# Side-chain changes in a minibinder designed against a Flavobacterium DUF2807 domain-containing protein

Target sequence: MKNIVKSITTIAAALAFLTTSSCVQFNDNEIVGSGNVKTETRKINGPFDSVKSERGLDVVIVQSDEVSVVIEADDNLLPKIETKLDGKTLVITTEFNSYSNVSSKKITVKMPTIKGLEAESGSTMTSEGNLRSEKLELTSSSGSNLKVSVEADKLTADSSSGSGIEVSGKALNFSTSSSSGSHVTAGDLLANEIAADASSGSSILVHPILKLSGEASSGGSVKYNNEPKSFTKDESSGGSVSKE

Starting binder sequence: MSLEDRLAELSRTSKNRAIRFAFVGLLSIYHQFQNQIRERDDDDDDDDEETEEFNEEILEIAEELLALD

Predicted structure:
Amino acid sequence: MKNIVKSITTIAAALAFLTTSSCVQFNDNEIVGSGNVKTETRKINGPFDSVKSERGLDVVIVQSDEVSVVIEADDNLLPKIETKLDGKTLVITTEFNSYSNVSSKKITVKMPTIKGLEAESGSTMTSEGNLRSEKLELTSSSGSNLKVSVEADKLTADSSSGSGIEVSGKALNFSTSSSSGSHVTAGDLLANEIAADASSGSSILVHPILKLSGEASSGGSVKYNNEPKSFTKDESSGGSVSKE
Amino acid sequence: MSLEDRLAELSRTSKNRAIRFAFVGLLSIYHQFQNQIRERDDDDDDDDEETEEFNEEILEIAEELLALD
């Protein structure tokens, strides 16, 4: 029985390794940067309260009563960066997924009301200053990174597929999940009540004040750097919920 | 209602968002002090007096925040 279990585990690990290696597709959309950076202001034909970054672009969010979208990029990349609305979400993307000698691929978004920020496909999204919102949803996936400072009544942060979210500030209610080797770093986010769920080798760090409900499974890790007044945990399949 | 419960309620219910998050900060400070008192090796009268003085300071700050709300 032990030898059979070891063989199954070895085969499953080998299959997972093979699928990850065989899933690499050739990306025929590489751009070589001109090295000549230009600046362009984009006109957005409608309101938005959420921003999504894609395809390795670097987005900076600034909360402001003025609405603007400014691109700083190599002059051969600049016209290829799309800034389009999908409902109330400003999607910032391009056809490229690989960059060589690109000096800048930065988009600065000023907006007054912020309800959702999403980073995908190796992109980076950061904030300048504190973002204030009643309800703010943060999402990061596919190797992307999201780093923000917030004051939110209700905050969610969901990270997956090797991505990361770093969040600081204050929240009343914080709900967060992490999976597939991703991480959420919120040790500097003071939050009254937290629900945290880490799975599939991922990790979460939180700072609860009144309540923590922590779940960890499949090698996931939830750590807290402050002892909450009320604490529950659910650990399974090698998951761990523990004080840092 | 305990002081901790009052601070938590004010962090949820104050009308001004900046004031609500000031109460989150104040609650965190209060909670850290309580944790420090609980973790001391001795239990003497100086701890009781220190706690009372601290609570009075917390209440003064809370009243100032409410006046701004």
């Amino acid at each position: 029985m032990k030898n059979i279990v070891k063989s199954i585990t070895t085969i499953a690990a080998a299959l997972a390794f093979l699928t990850t290696s065989s899933c690499v597709q050739f990306n025929d959309n590489e751009i070589v940067g001109s090295g000549n950076v230009k600046t362009e202001t984009r006109k957005i034909n409608g309101p938005f309260d959420s921003v999504k970054s894609e395809r390795g672009l670097d987005v900076v969010i600034v909360q402001s009563d003025e609405v603007s979208v400014v691109i700083e990029a190599d002059d051969n990349l600049l016209p290829k960066i799309e800034t389009k609305l999908d409902g109330k979400t400003l999607v910032i993307t391009t056809e490229f997924n690989s960059y060589s000698n690109v000096s800048s691929k930065k988009i600065t978004v000023k907006m007054p009301t912020i309800k959702g920020l999403e980073a995908e496909s190796g992109s980076t999204m950061t904030s300048e200053g504190n973002l204030r919102s009643e309800k703010l949803e943060l999402t990061s996936s596919s190797g992307s990174n999201l780093k923000v400072s917030v004051e939110a009544d209700k905050l969610t942060a969901d990270s997956s597929s090797g991505s990361g979210i770093e969040v600081s500030g204050k929240a009343l209610n914080f709900s967060t999940s992490s999976s597939s080797g991703s991480h959420v770093t919120a040790g500097d986010l003071l939050a009254n009540e937290i629900a945290a769920d880490a799975s599939s080798g991922s990790s979460i760090l939180v700072h609860p004040i009144l309540k923590l409900s922590g779940e960890a499974s499949s090698g996931g890790s939830v750590k807290y750097n402050n002892e909450p007044k009320s604490f529950t945990k659910d650990e399974s399949s090698g998951g761990s919920v523990s004080k840092e | 209602m305990s002081l901790e419960d009052r601070l938590a309620e004010l962090s949820r219910t104050s009308k001004n968002r900046a004031i609500r998050f000031a109460f989150v900060g104040l609650l965190s400070i209060y909670h850290q002090f309580q944790n420090q008192i609980r973790e001391r090796d001795d239990d003497d009268d100086d701890d009781d007096e220190e706690t009372e003085e601290f609570n009075e300071e917390i209440l003064e700050i809370a009243e100032e925040l409410l006046a701004l709300d």

The site on this DUF2807 protein combined strands and loops. The 69-residue binder initially placed Phe21, on its second helix, against target residues 151–153 and 170–172. Further along, binder Val24, Leu27, Ser28 and His31 covered a stretch including target Leu190, Ile209 and Leu210. Binder Glu4 and Asp5 formed salt bridges with target Lys229, and binder Arg20 with target Asp153.

All structures and binding effects described here were inferred by computation, not observed. Each trial changed the template, meaning the best design so far.

## Trial 1: glutamine at 4, tryptophan at 21

With glutamine in place of binder Glu4 and tryptophan in place of Phe21, the predicted hold on the target was looser than the template's. No reliable pose emerged. Glutamine could not retain the salt bridge to target Lys229, and tryptophan may have been too bulky for the phenylalanine's site.

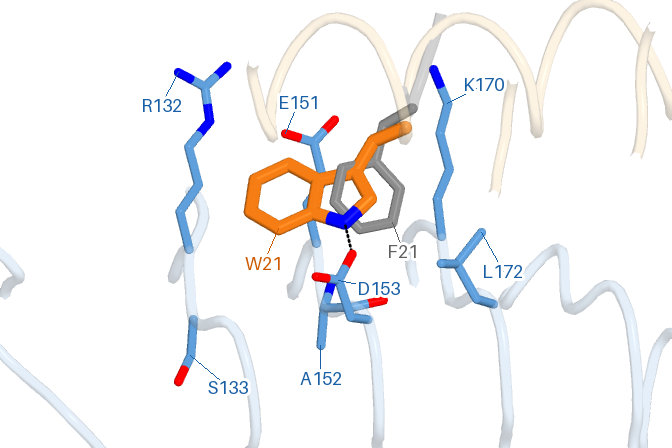
Tryptophan in place of Phe21 near target Glu151, Lys170 and Leu172, with the old side chain gray, the new one orange and target residues blue. Dashes in these pictures mark polar contacts in a single prediction; only those that persist from model to model count as bonds in the text.

## Trial 2: tryptophan at 8, tyrosine at 21

Tryptophan in place of binder Ala8, with tyrosine in place of Phe21, reduced predicted engagement. The binder's placement was uncertain. Ala8 had rested against target Leu210, where a large ring might not fit, while tyrosine added a hydroxyl that could be costly to bury.

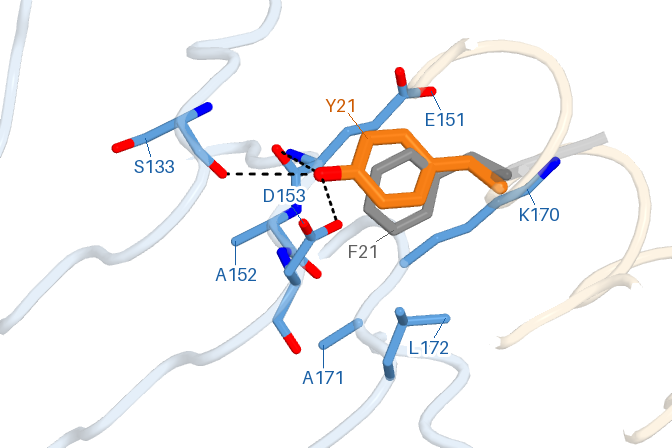
Tyrosine in place of Phe21, with target Glu151, Asp153 and Leu172.

## Trial 3: tyrosine at 21, methionine at 28

Where tyrosine stood in place of binder Phe21 and methionine in place of Ser28, modelled affinity slipped. Ser28 had touched target Ile209, but the new contacts could not be established. Both tyrosine variants had fared worse, casting suspicion on that residue without isolating its effect.

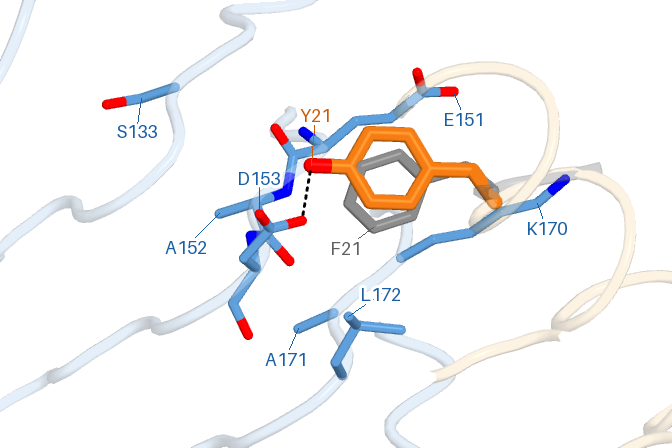
Tyrosine in place of Phe21, with target Ala152, Lys170 and Leu172.

## Trial 4: leucine at 21, methionine at 31

With leucine in place of binder Phe21 and methionine in place of His31, which had packed against target Ile209, expected affinity was about the same. The result hinted that position 21 did not require a ring, although the pose was unreliable and the changes might have offset each other. The template remained unchanged.

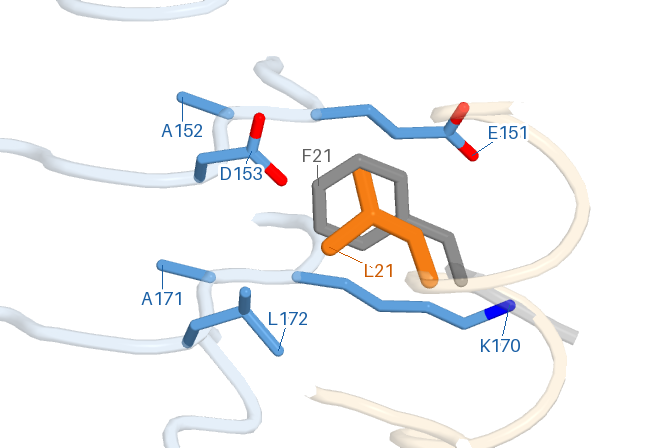
Leucine in place of Phe21, with target Glu151, Lys170 and Leu172.

## Trial 5: leucine at 4, arginine at 31

Leucine in place of binder Glu4 and arginine in place of His31 gave a far firmer predicted hold. Leu4 surrendered the salt bridge but still packed against target Leu210 and Lys229, whose hydrocarbon portions suit a nonpolar neighbor. Arg31 kept the contact with target Ile209, reached Lys229 and hydrogen-bonded to the backbone of Glu227 and Pro228. Its long side chain, tipped with hydrogen-bond donors, plausibly anchored this loop. Both changes entered the template.

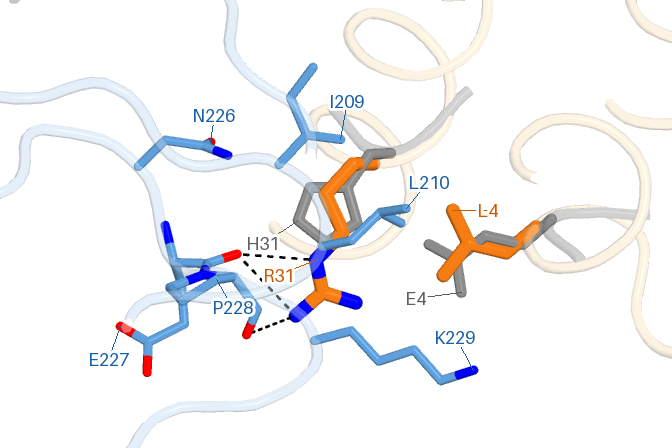
Arginine in place of His31 and leucine in place of Glu4, with target Ile209, Leu210 and Glu227 through Lys229.

## Trial 6: isoleucine at 20, leucine at 21

Isoleucine in place of binder Arg20, with leucine in place of Phe21, sharply reduced computed engagement. No dependable pose was found. Since Leu21 had appeared in a neutral pair, losing the salt bridge to target Asp153 seemed the likelier cause.

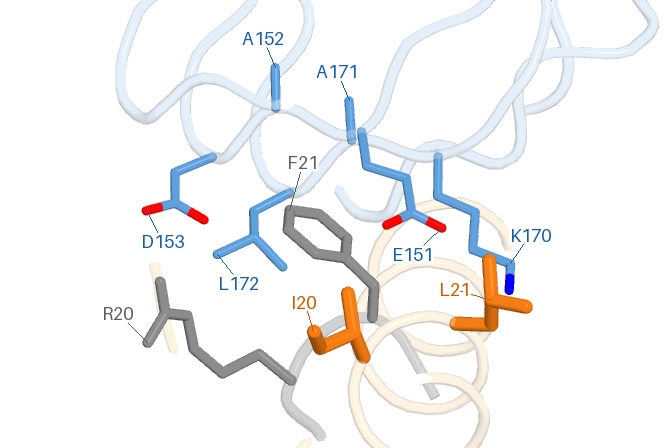
Leucine in place of Phe21 and isoleucine in place of Arg20, overlaid on the template's pose near target Asp153 and Leu172.

## Trial 7: glutamate at 4 and 20

Where glutamate stood in place of both binder Leu4 and Arg20, predicted affinity fell steeply. The pose was unresolved. One change removed leucine's packing against target Leu210, while the other put a negative charge where it could repel target Asp153.

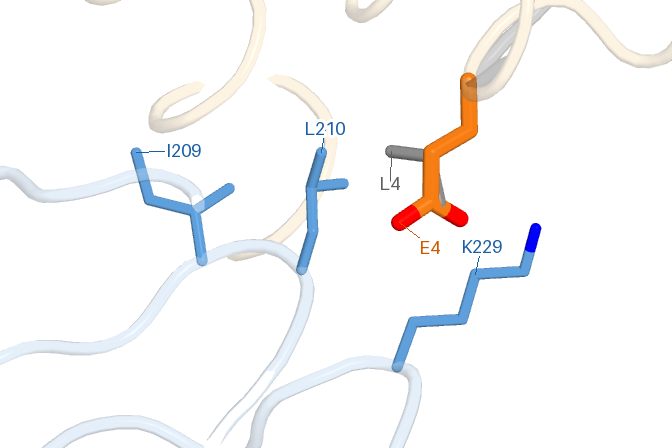
Glutamate in place of Leu4, overlaid on the template's pose near target Leu210 and Lys229.

## Trial 8: asparagine at 11, serine at 21

With asparagine in place of binder Ser11 and serine in place of Phe21, expected affinity was much lower. Asn11 preserved the hydrogen bond to target Asn192, but Ser21 traded broad packing for a hydrogen bond to target Glu151, probably a poor exchange. Although binder Arg17 gained contact with target Arg132, binder Leu27 left target Ile209 and Leu210, and binder Asn35 lost its bond to target Asn226.

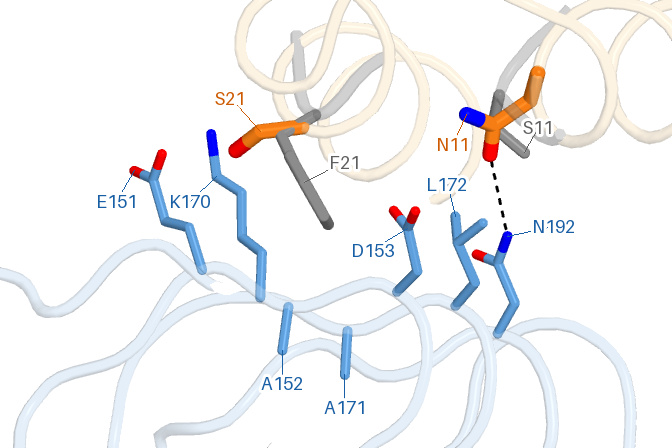
Serine in place of Phe21 and asparagine in place of Ser11, with target Glu151, Leu172 and Asn192.

## Trial 9: glutamate at 4, glycine at 17

Glutamate in place of binder Leu4 and glycine in place of Arg17 left a far looser predicted hold. The binder could not be positioned reliably. Arg17 had only grazed target Ser133 and Glu134, but glycine might have destabilized its helix. The second setback with Glu4 was also consistent with a preference for leucine there.

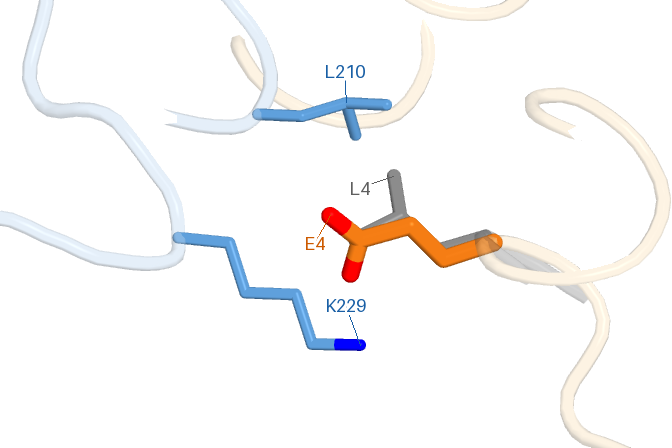
Glutamate in place of Leu4, superimposed on the template's pose beside target Leu210 and Lys229.

## Trial 10: isoleucine at 4, glutamine at 20

Isoleucine in place of binder Leu4, with glutamine in place of Arg20, greatly reduced modelled engagement. Ile4 retained leucine's partners, whereas neutral Gln20 only brushed target Asp153 and Leu172. Binder Arg17 took over the salt bridge to Asp153, and binder Phe21 lost contact with that residue. This suggested that the position supplying the positive charge mattered, although isoleucine's different shape may have contributed.

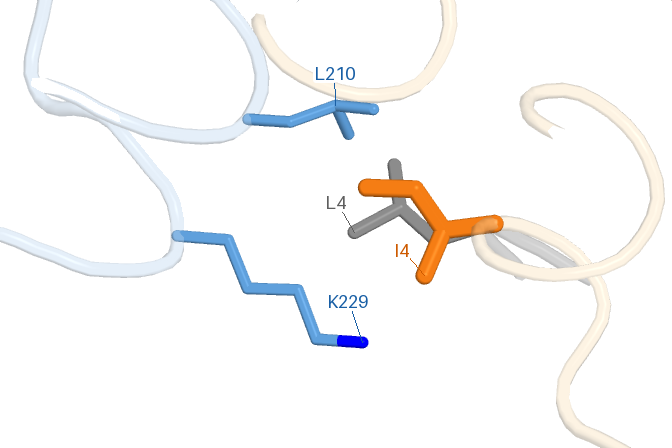
Isoleucine in place of Leu4, with target Leu210 and Lys229.

## Trial 11: tyrosine at 27, lysine at 38

Where tyrosine stood in place of binder Leu27 and lysine in place of Arg38, computed affinity dropped markedly. No convincing pose remained. Arg38 had scarcely reached target Glu227, so disruption of Leu27's packing against target Ile209 and Leu210 by a larger, rigid ring seemed more likely responsible.

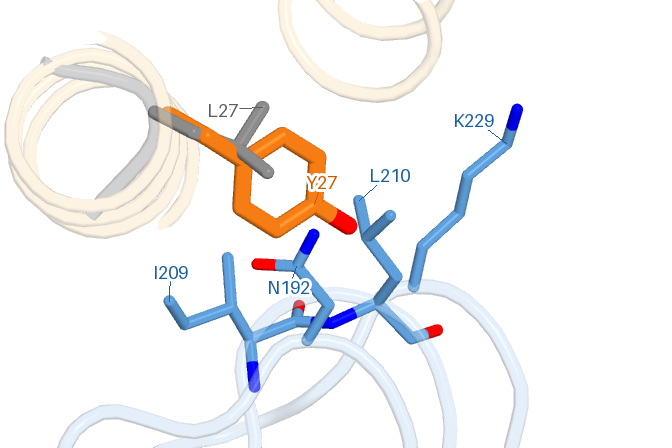
Tyrosine in place of Leu27, overlaid on the template's pose near target Ile209 and Leu210.

## Trial 12: glutamate at 5, serine at 24

With glutamate in place of binder Asp5 and serine in place of Val24, predicted affinity was far lower, and the pose was uncertain. Glutamate kept the charge that had paired with target Lys229, albeit with longer reach. Serine, small and polar, probably could not reproduce valine's packing against target Lys170 and Leu190.

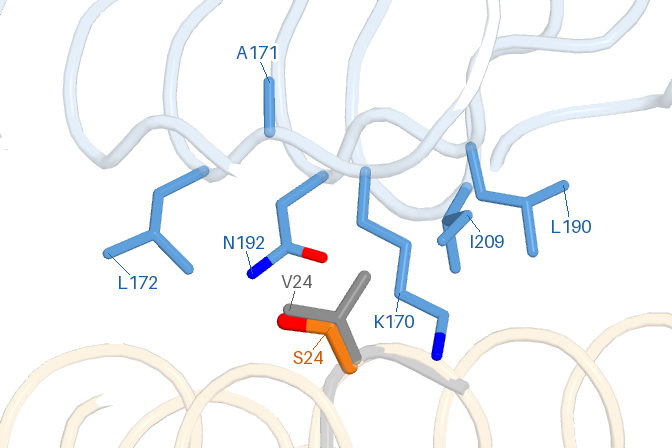
Serine in place of Val24, overlaid on the template's pose near target Lys170 and Leu190.

## Trial 13: methionine at 21, aspartate at 28

Methionine in place of binder Phe21 and aspartate in place of Ser28 made the predicted hold firmer. Flexible, nonpolar Met21 retained target Glu151, Ala152, Lys170 and Leu172, though not Asp153 or Ala171. Asp28 kept target Ile209, added Leu190 and His207, and hydrogen-bonded to the histidine, which may have helped. Elsewhere, binder Arg17 packed against target Ser133, while binder Asn35 lost its bond to target Asn226. Both changes were carried forward.

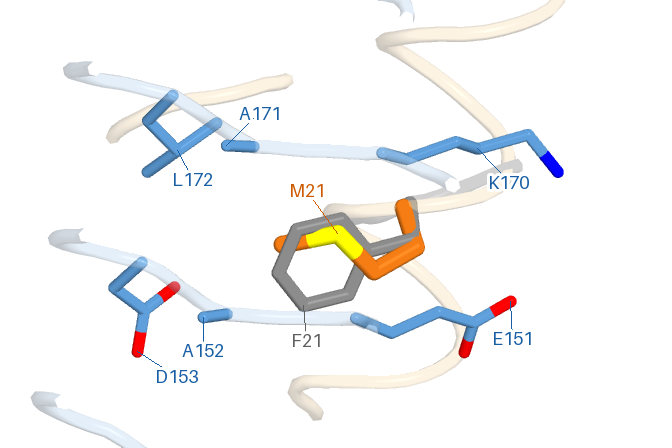
Methionine in place of Phe21, with target Glu151, Ala152, Lys170 and Leu172.

## Trial 14: lysine at 16, arginine at 64

Lysine in place of binder Asn16, with arginine in place of Glu64, improved computed engagement. Neither position, in a loop and the third helix respectively, touched the target consistently before or after. Binder Arg17 gained packing against target Arg132, but the contacts did not clearly explain the improvement. The template acquired both changes.

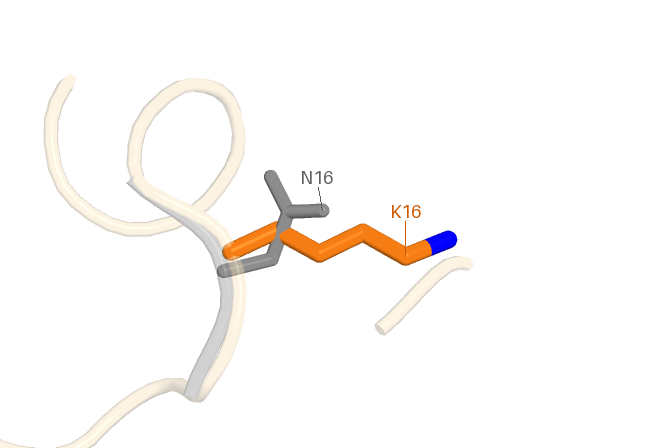
Lysine in place of Asn16, with no target residue close enough to be drawn.

## Trial 15: glutamine at 21, lysine at 27

Where glutamine stood in place of binder Met21 and lysine in place of Leu27, expected affinity fell sharply. No trustworthy pose was obtained. The changes introduced polarity against target Leu172 and charge against Ile209 and Leu210, probably undermining both packing sites.

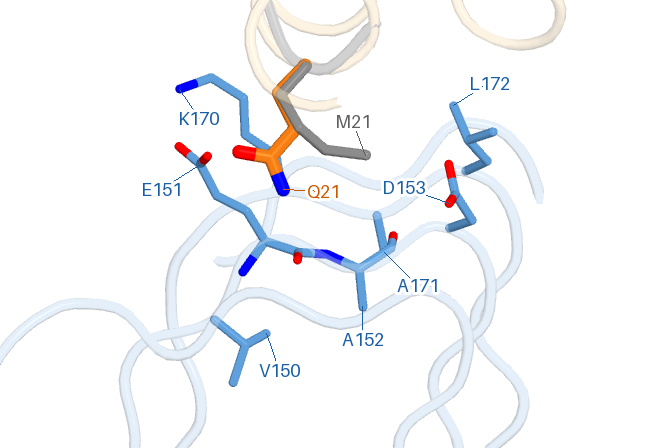
Glutamine in place of Met21, overlaid on the template's pose near target Glu151, Lys170 and Leu172.

## What the predictions favored

The best design came from trial 14, combining Leu4, Lys16, Met21, Asp28, Arg31 and Arg64. It had a confidently modelled interface and was predicted to bind far better than the starting design.

Final binder sequence: MSLLDRLAELSRTSKKRAIRMAFVGLLDIYRQFQNQIRERDDDDDDDDEETEEFNEEILEIAERLLALD

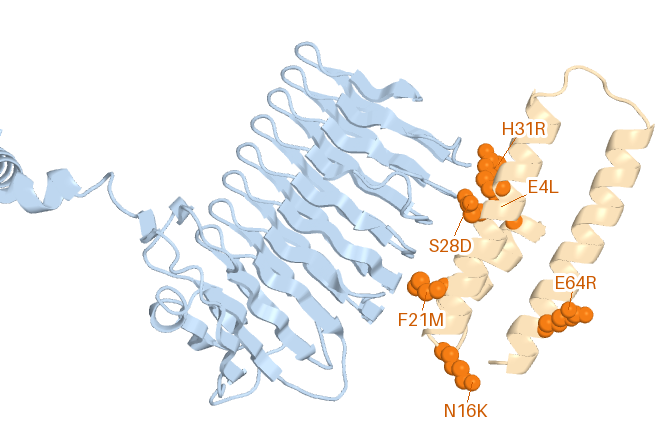
The final complex, with the target pale blue, the binder pale orange and side chains differing from the start as orange spheres.

Because changes came in pairs, individual preferences remained inferences. The predictions favored moderately sized nonpolar side chains on the binder: Leu4 and Leu27 against target Leu210, Met21 against Ala152 and Leu172, and Val24 against Lys170 and Leu190.

Around this packing, they favored binder Arg20 opposite target Asp153, Asp28 bonding to His207, and Arg31 reaching the backbone of Glu227 and Pro228. Binder Asp5 paired with target Lys229, while binder Ser11, Arg17 and Asn35 hydrogen-bonded to target Asn192 and the backbones of Ser133 and Glu227, respectively. The predictions argued against removing the positive charge at binder position 20, restoring glutamate at 4, placing tyrosine or tryptophan at 21, or putting polar side chains at 21, 24 or 27.